Side-chain substitutions in a minibinder directed at dihydroneopterin aldolase

The target is dihydroneopterin aldolase from Betaproteobacteria, with the sequence: MSFEFIPRRQKAPPLDIIFIKGLKCETTLGVYDWERVSLRPVLLDLEIGSASNESFEHDSAKGLMNYDSISKRLTAALTTLHYKTVERLAEHVAQIVLDEFHAPYVKVTVGKPAAVKNAAMVGVTIERRVP

The starting design is a minibinder of 76 residues: GEEDEEEFERLMAEMNAAMEAAEAAGLGRLVESGKAQLEVVKKMPTMREPRDLLEKVLPSFKAEFAFYLKYELQNQ

Backbone model:
């Protein structure tokens, strides 16, 4: 009998989640010509899976997912991006977090404030994992 | 027609007033964004409908202005 066999059906265990909420970024976003000529504000919410328990088990910076570095990287990236859709922007954001910060999981919400009459925000939420 | 031109002028006046308010609030980058957006509207040929474009641009600009004011208050 293999030690790797698990007889019961299970989902992957939950990750500990680190979050950034309401990160204000500026980007070119939208399909209309007048949206293509300037930056507009967007809000990012991020839920980032932890690959290490070190900073949860020890009072140290070792293994710490660095919110400040992630925030600075994304803020800089968005000023250079010019996506037409919130979906493609969200995908790019997720890939930065997974690829450059080696997160096993990220949930990204991109909010486009006041883009629809009478709505405070519209947007998309996506979840991505390292394969 | 004449009603479309009158409405366009009303929307333009409202846009200019919103940009003046944004400048008074110290939001120079938002003002430059609004100027660039207005250049797109103004450079549309008469075969396009500049009033219809401005009807989209103006509420977007006002909403961005309101967003930046709210964000400033939250982060002071």
């Amino acid at each position: 009998m293999s030690f790797e066999f698990i007889p019961r059906r299970q989902k992957a265990p939950p990750l500990d989640i680190i979050f950034i909420k309401g990160l204000k970024c500026e980007t070119t976003l939208g399909v209309y010509d007048w949206e293509r000529v300037s930056l507009r504000p967007v809000l990012l919410d991020l839920e980032i899976g932890s690959a290490s328990n070190e900073s949860f088990e020890h009072d140290s910076a070792k293994g710490l997912m660095n919110y400040d570095s992630i925030s600075k990287r994304l803020t800089a990236a968005l000023t250079t991006l010019h996506y037409k859709t919130v979906e493609r922007l969200a995908e790019h954001v997720a890939q930065i977090v997974l690829d450059e910060f080696h997160a096993p999981y990220v949930k990204v919400t991109v909010g486009k404030p006041a883009a629809v009459k009478n709505a405070a925000m519209v947007g998309v939420t996506i979840e991505r994992r390292v394969p | 027609g004449e009603e479309d031109e009158e409405e366009f002028e009303r929307l333009m006046a409202e846009m200019n007033a919103a940009m003046e308010a944004a400048e008074a609030a110290g939001l120079g980058r938002l003002v430059e964004s609004g100027k660039a957006q207005l250049e797109v509207v103004k450079k549309m040929p008469t075969m396009r409908e500049p009033r219809d474009l401005l009807e989209k641009v103006l509420p977007s600009f006002k909403a961005e202005f309101a967003f930046y004011l709210k964000y400033e208050l939250q982060n002071q």

The site spans a helical stretch of the target bearing Trp34 and Val37, strands carrying Lys24, Glu26, Arg40, Pro41 and Leu43, and loops around Pro113 and Met121. In the starting design, helix 2 of the binder meets target Glu26 and the region from Asp33 to Ser38, while helix 3 runs from target Trp34 across Pro41 to Lys24. Nothing here is measured experimentally: both the structures and the effects on binding are computational predictions. Every substitution is in the binder, and each mutant is built from, and compared with, the best design so far.

1. R29L and S33F alter two polar residues of helix 2: Arg29, which forms a salt bridge with target Glu26, and Ser33, which hydrogen-bonds to target Ser38. If we introduce both, we see looser predicted binding. The mutant cannot be placed reliably on the target. Neither hydrophobic side chain can reproduce the original polar interaction, which may explain the loss, although their separate effects are unknown.

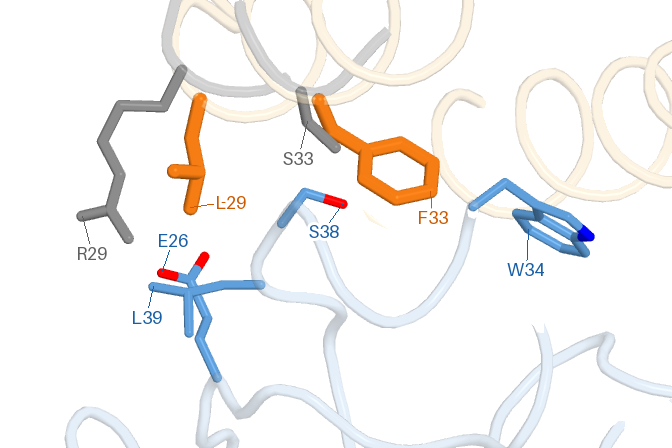
R29L and S33F, overlaid on the earlier design's pose, with old side chains in gray, new ones in orange and target Glu26, Trp34, Ser38 and Leu39 in blue. Only one of the repeated predictions is pictured each time, with dashes for its possible hydrogen bonds; the text counts only contacts that most of the models share.

2. R29E reverses the charge facing target Glu26, and A63T enlarges a helix 3 residue resting on target Ala114. In terms of binding, this mutant is predicted to be impaired. Its position on the target is uncertain. Repulsion between the two glutamates is a plausible cause, as is crowding by the branched threonine.

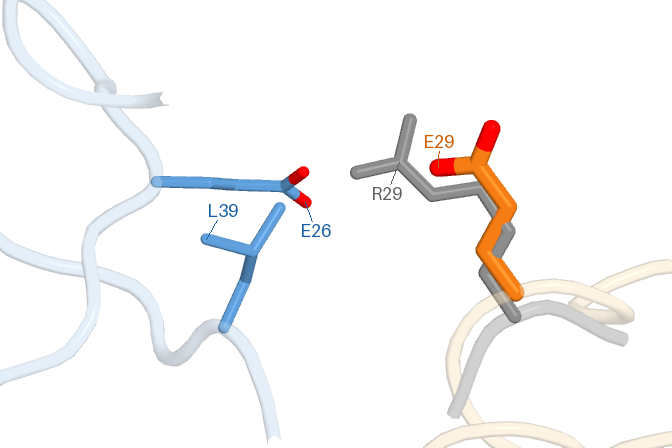
R29E beside target Glu26 and Leu39.

3. R29K exchanges the arginine paired with target Glu26 for lysine. For binding to the target, the substitution is computed to be neutral. Lys29 keeps the salt bridge, suggesting that either positive side chain can serve here. The starting design remains the best design so far.

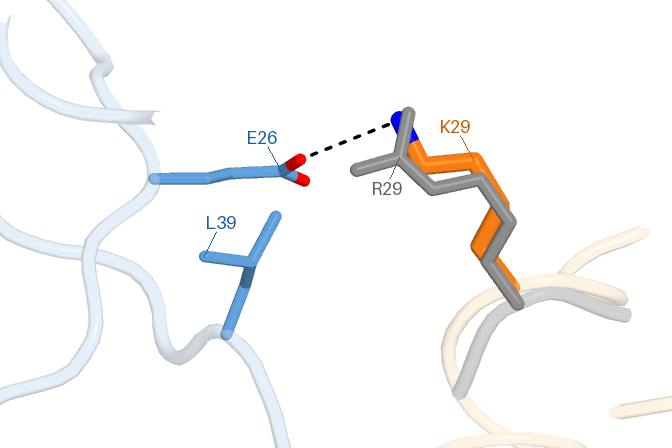
R29K beside target Glu26 and Leu39.

4. E64D shortens an acidic residue of helix 3 that lies against target Pro41. Owing to this substitution, the modelled complex strengthens. Asp64 keeps that contact and adds a salt bridge with target Arg40, probably because the shorter side chain positions its carboxylate more favorably. Elsewhere, binder Glu72 pairs with target Lys24, and binder Ser33 loses its hydrogen bond. E64D is carried forward.

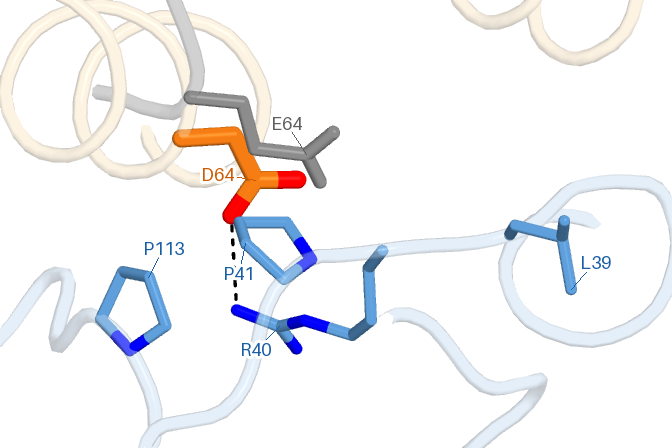
E64D among target Leu39, Arg40, Pro41 and Pro113.

5. L53G, S60E and F67M all fall in helix 3, where Leu53 and Ser60 touch target Trp34 and Phe67 covers target Lys24, Pro41, Leu43, Pro113 and Met121. The prediction suggests that this mutant binds more strongly than the best design so far. Gly53 scarcely reaches the tryptophan, while Glu60 hydrogen-bonds to it but sits against the like-charged target Glu35. Met67 settles among target Pro41, Lys112, Pro113 and Met121, a surface that a flexible side chain may follow better than a rigid ring. No single substitution can be credited, and all three are retained.

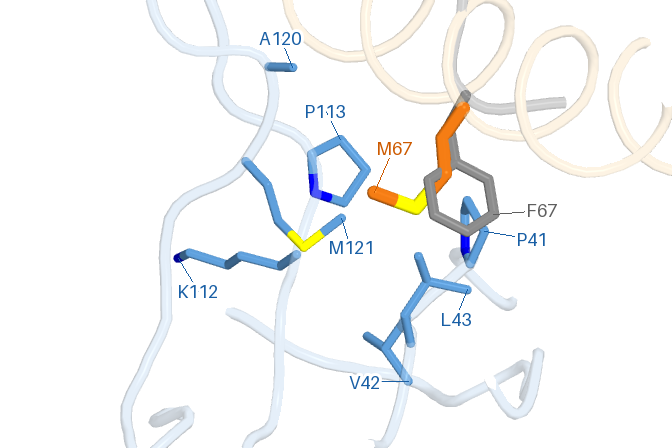
F67M with target Pro41, Leu43, Lys112, Pro113 and Met121.

6. Q37A, V41M and K56R surround target Trp34. Binder Gln37 touches it and hydrogen-bonds to target Ser38, binder Val41 grazes it, and binder Lys56 lies against both it and target Tyr32. Assessed against the target, the mutant shows essentially no change in predicted affinity. Ala37 loses the hydrogen bond, Arg56 gains one to target Tyr32, and Met41 stays marginal. These effects may cancel, or each may be small. The substitutions are not retained.

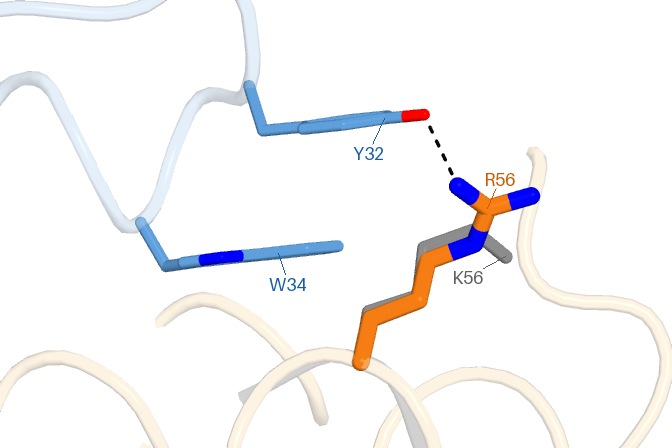
K56R next to target Tyr32 and Trp34.

7. S33Q and P59F enlarge two peripheral residues: Ser33 only brushes target Ser38 and Leu39, and Pro59, in helix 3, hardly reaches target Ala115. If we introduce the pair, we see far looser predicted binding. Yet Gln33 contacts both neighboring target residues and hydrogen-bonds to the backbone of Leu39, while Phe59 lies on target Ala114, Val116 and Lys117. These added contacts do not explain the result, and show that more contact need not mean a better design.

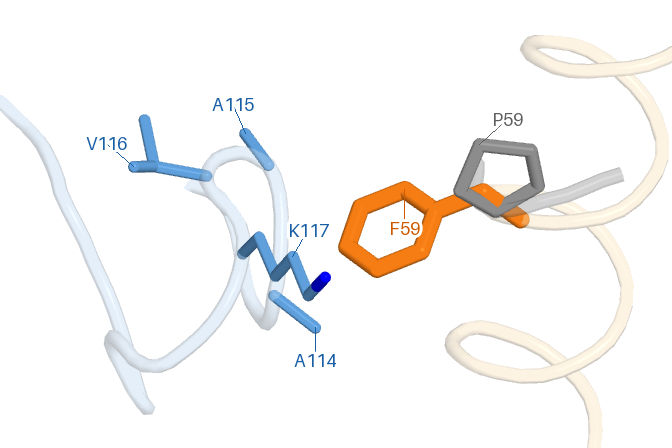
P59F beside target Ala114, Ala115, Val116 and Lys117.

8. A36S and A63T replace two alanines, Ala36 at the edge of contact with target Val37 and Ala63 now against target Pro113. In predicted binding, the mutant is severely impaired. No dependable model of its complex emerges. Both positions may lie where the helices approach the target too closely to accept extra bulk or a buried hydroxyl group, but the pair does not reveal which matters more.

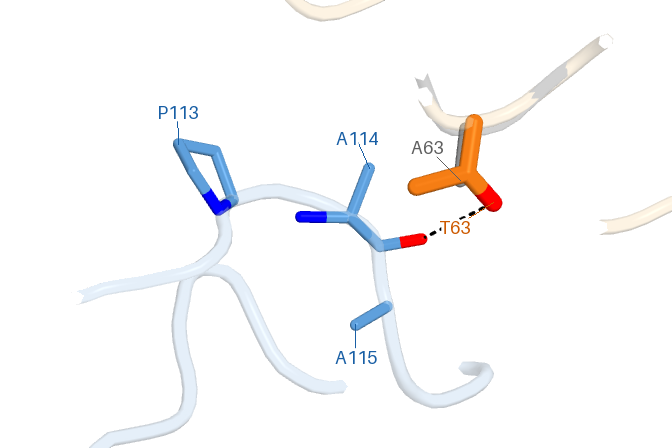
A63T beside target Pro113, Ala114 and Ala115.

9. S33T adds a methyl group to the helix 2 serine that skims target Ser38 and Leu39. For binding to the target, it is predicted to be detrimental. Thr33 now rests on target Ser38, while the hydrogen bond between binder Glu60 and target Trp34 disappears. A larger residue here may shift the binder enough to disturb distant contacts, which would also fit the mutant containing S33Q.

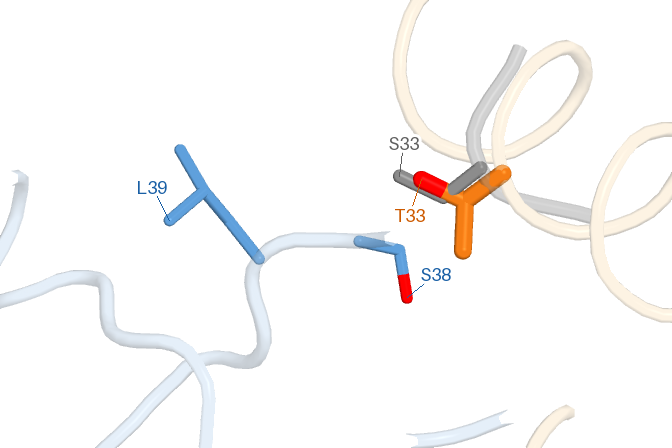
S33T next to target Ser38 and Leu39.

10. E72F, late in helix 3, and Q74P, in the following loop, replace residues that make no consistent target contact in the best design so far. Owing to these substitutions, the complex is expected to strengthen. Phe72 lies across target Lys24, Cys25, Pro41 and Leu43, while binder Tyr71 gives up its packing against that lysine. Pro74 remains without a stable contact. Burial of nonpolar surface by the new ring is the likelier explanation, though an effect of the proline on the loop cannot be excluded. Both are carried forward.

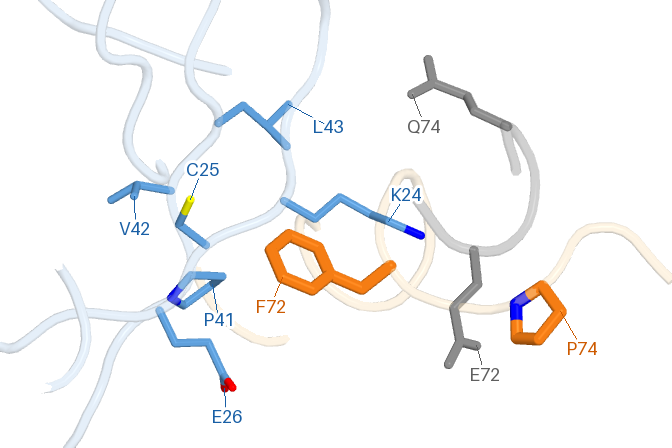
E72F and Q74P, with target Lys24, Cys25, Pro41 and Leu43.

11. K56Q removes the charge of the lysine lying on target Tyr32 and Trp34. E60S restores serine in place of Glu60, which at this stage hydrogen-bonds to target Trp34 and pairs with target Arg40, but also abuts target Glu35. This mutant appears, by computation, to bind more strongly than the best design so far. Gln56 keeps both aromatic contacts, and Ser60 touches target Trp34 and hydrogen-bonds to target Arg40. Relief of the repulsion between glutamates may contribute, although neither substitution is tested alone. Both are retained.

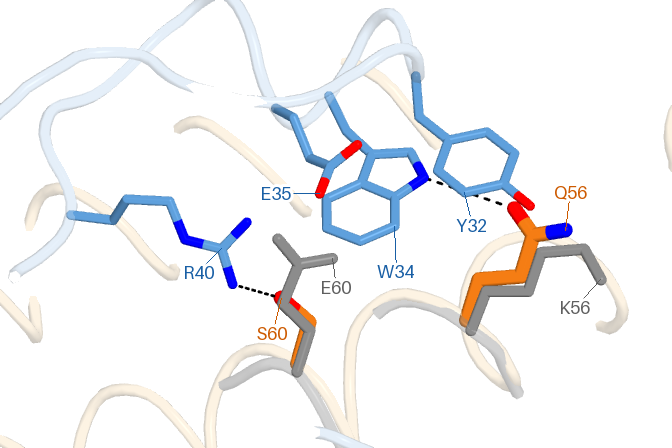
E60S and K56Q among target Tyr32, Trp34, Glu35 and Arg40.

12. P59E replaces the proline bordering target Ala115, and D64E lengthens the aspartate that bridges to target Arg40 and touches target Pro41. Assessed against the target, this mutant shows a loss in predicted affinity. Glu59 now contacts the alanine, and Glu64 keeps the salt bridge while extending to target Pro113, so the contacts offer no clear explanation. The result does agree with the preference for aspartate over glutamate in mutant 4.

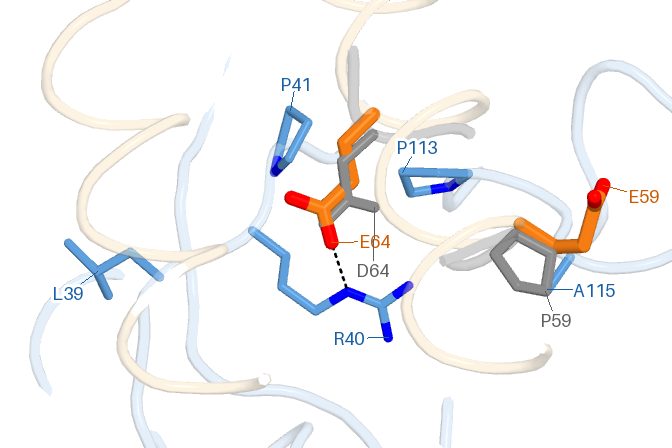
D64E and P59E, with target Arg40, Pro41, Pro113 and Ala115.

13. D64Q puts a longer, neutral amide in place of the same aspartate, the partner of target Arg40 and Pro41. If we introduce it, we see looser binding in the model. Gln64 touches both residues and target Pro113, but forms no salt bridge. Together with the glutamate variants, this suggests that position 64 benefits from both a negative charge and a short side chain.

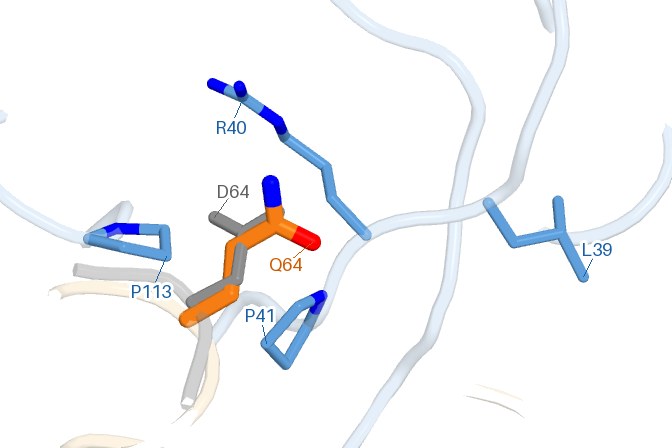
D64Q among target Leu39, Arg40, Pro41 and Pro113.

14. A36V places a branched side chain in helix 2, where alanine only grazes target Val37. As to binding, the mutant is predicted to be greatly impaired. Its placement is too uncertain for contacts to be read. Since polar serine in mutant 8 and nonpolar valine here both accompany large losses, the limit is probably size, or the lower helix propensity of both residues relative to alanine.

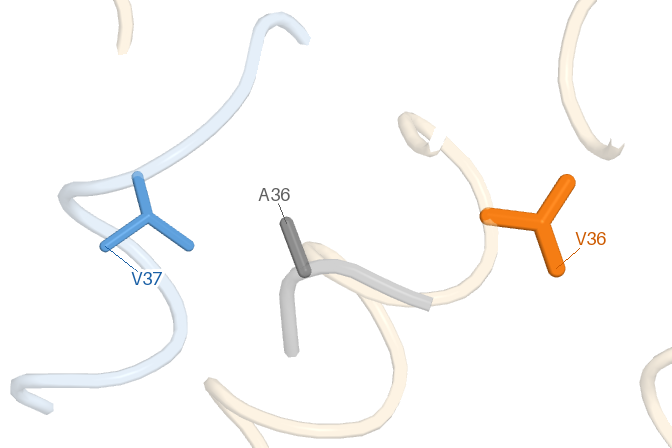
A36V, overlaid on the earlier design's pose, beside target Val37.

15. V57S alters a helix 3 valine lying on target Trp34, and F72M replaces the ring covering target Lys24, Cys25, Pro41 and Leu43. For predicted binding, the combination is strongly detrimental. Ser57 still touches the tryptophan, but binder Gln56 no longer does, and Met72 reaches only target Lys24 and Pro41. Poorer hydrophobic packing at both ends of the interface may account for the size of the loss.

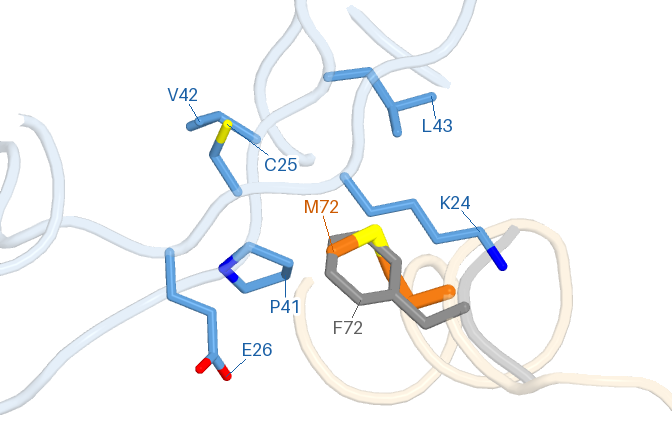
F72M facing target Lys24, Cys25, Pro41 and Leu43.

16. R29K, at the salt bridge with target Glu26, is combined with F72G, which removes the side chain lying over the target strands around Lys24 and Pro41. Owing to these substitutions, the computed complex weakens. Lys29 preserves the bridge, whereas Gly72 has no lasting contact with the target. Because R29K alone is neutral in mutant 3, the missing phenylalanine is the probable cause.

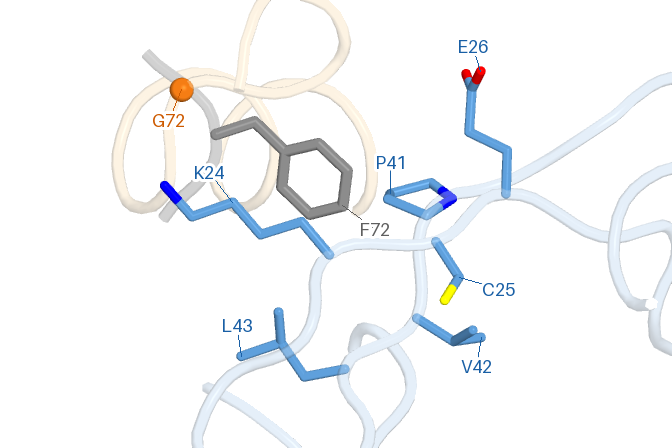
F72G facing target Lys24, Cys25, Pro41 and Leu43.

17. V57M, M67F and F72I exchange three hydrophobic residues of helix 3. Val57 touches target Trp34, Met67 sits among target Pro41, Lys112, Pro113 and Met121, and Phe72 covers the adjacent target strands. The prediction suggests that this mutant binds less strongly than the best design so far. Met57 stays on the tryptophan, and Phe67 adds contacts with target Val42 and Leu43. Ile72 makes a backbone hydrogen bond to target Lys24 but loses target Cys25 and Leu43. Reduced coverage at position 72 would match the methionine and glycine variants, although the other substitutions may also contribute.

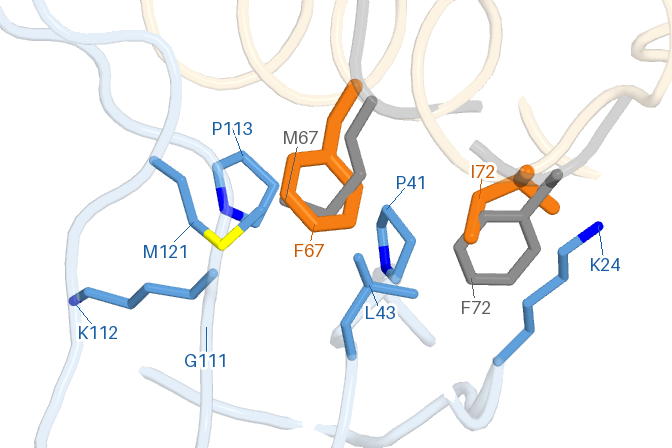
M67F and F72I, with target Lys24, Pro41, Leu43, Lys112, Pro113 and Met121.

The best design overall is mutant 11, which differs from the start by L53G, K56Q, E64D, F67M, E72F and Q74P. It is predicted to bind far better than the starting design, and its interface is modelled with confidence.

Its sequence is: GEEDEEEFERLMAEMNAAMEAAEAAGLGRLVESGKAQLEVVKKMPTMREPRDGLEQVLPSFKADFAMYLKYFLPNQ

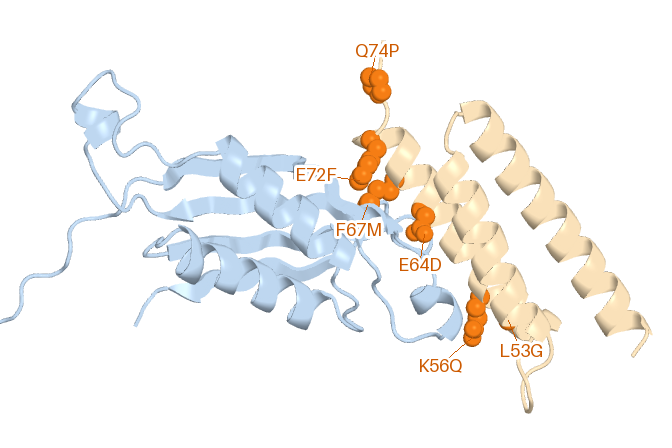
The final complex, with the target in pale blue, the binder in pale orange and side chains that differ from the start as orange spheres.

The predictions favor a binder that covers two largely nonpolar regions of this target. Target Trp34 is enclosed by binder Gln37, Val40, Gln56, Val57 and Ser60, a mixture of compact hydrophobic and uncharged polar side chains. The surface around target Pro41, Leu43, Pro113 and Met121 is covered by binder Met67, Tyr68, Tyr71 and Phe72. An aromatic ring appears preferable at position 72 and methionine suits position 67, though both inferences rest on combined substitutions.

Around these regions, the predictions favor complementary polar groups: a positive residue at binder position 29 and the hydroxyl of binder Tyr68 for target Glu26, and a short acidic residue at position 64, supported by serine at 60, for target Arg40. They argue against removing these charge pairs, enlarging binder Ser33, Ala36 or Ala63, or giving up the ring at position 72. Replacing binder Val57 or Pro59 also looks unfavorable, although these positions, like 63, are never varied alone.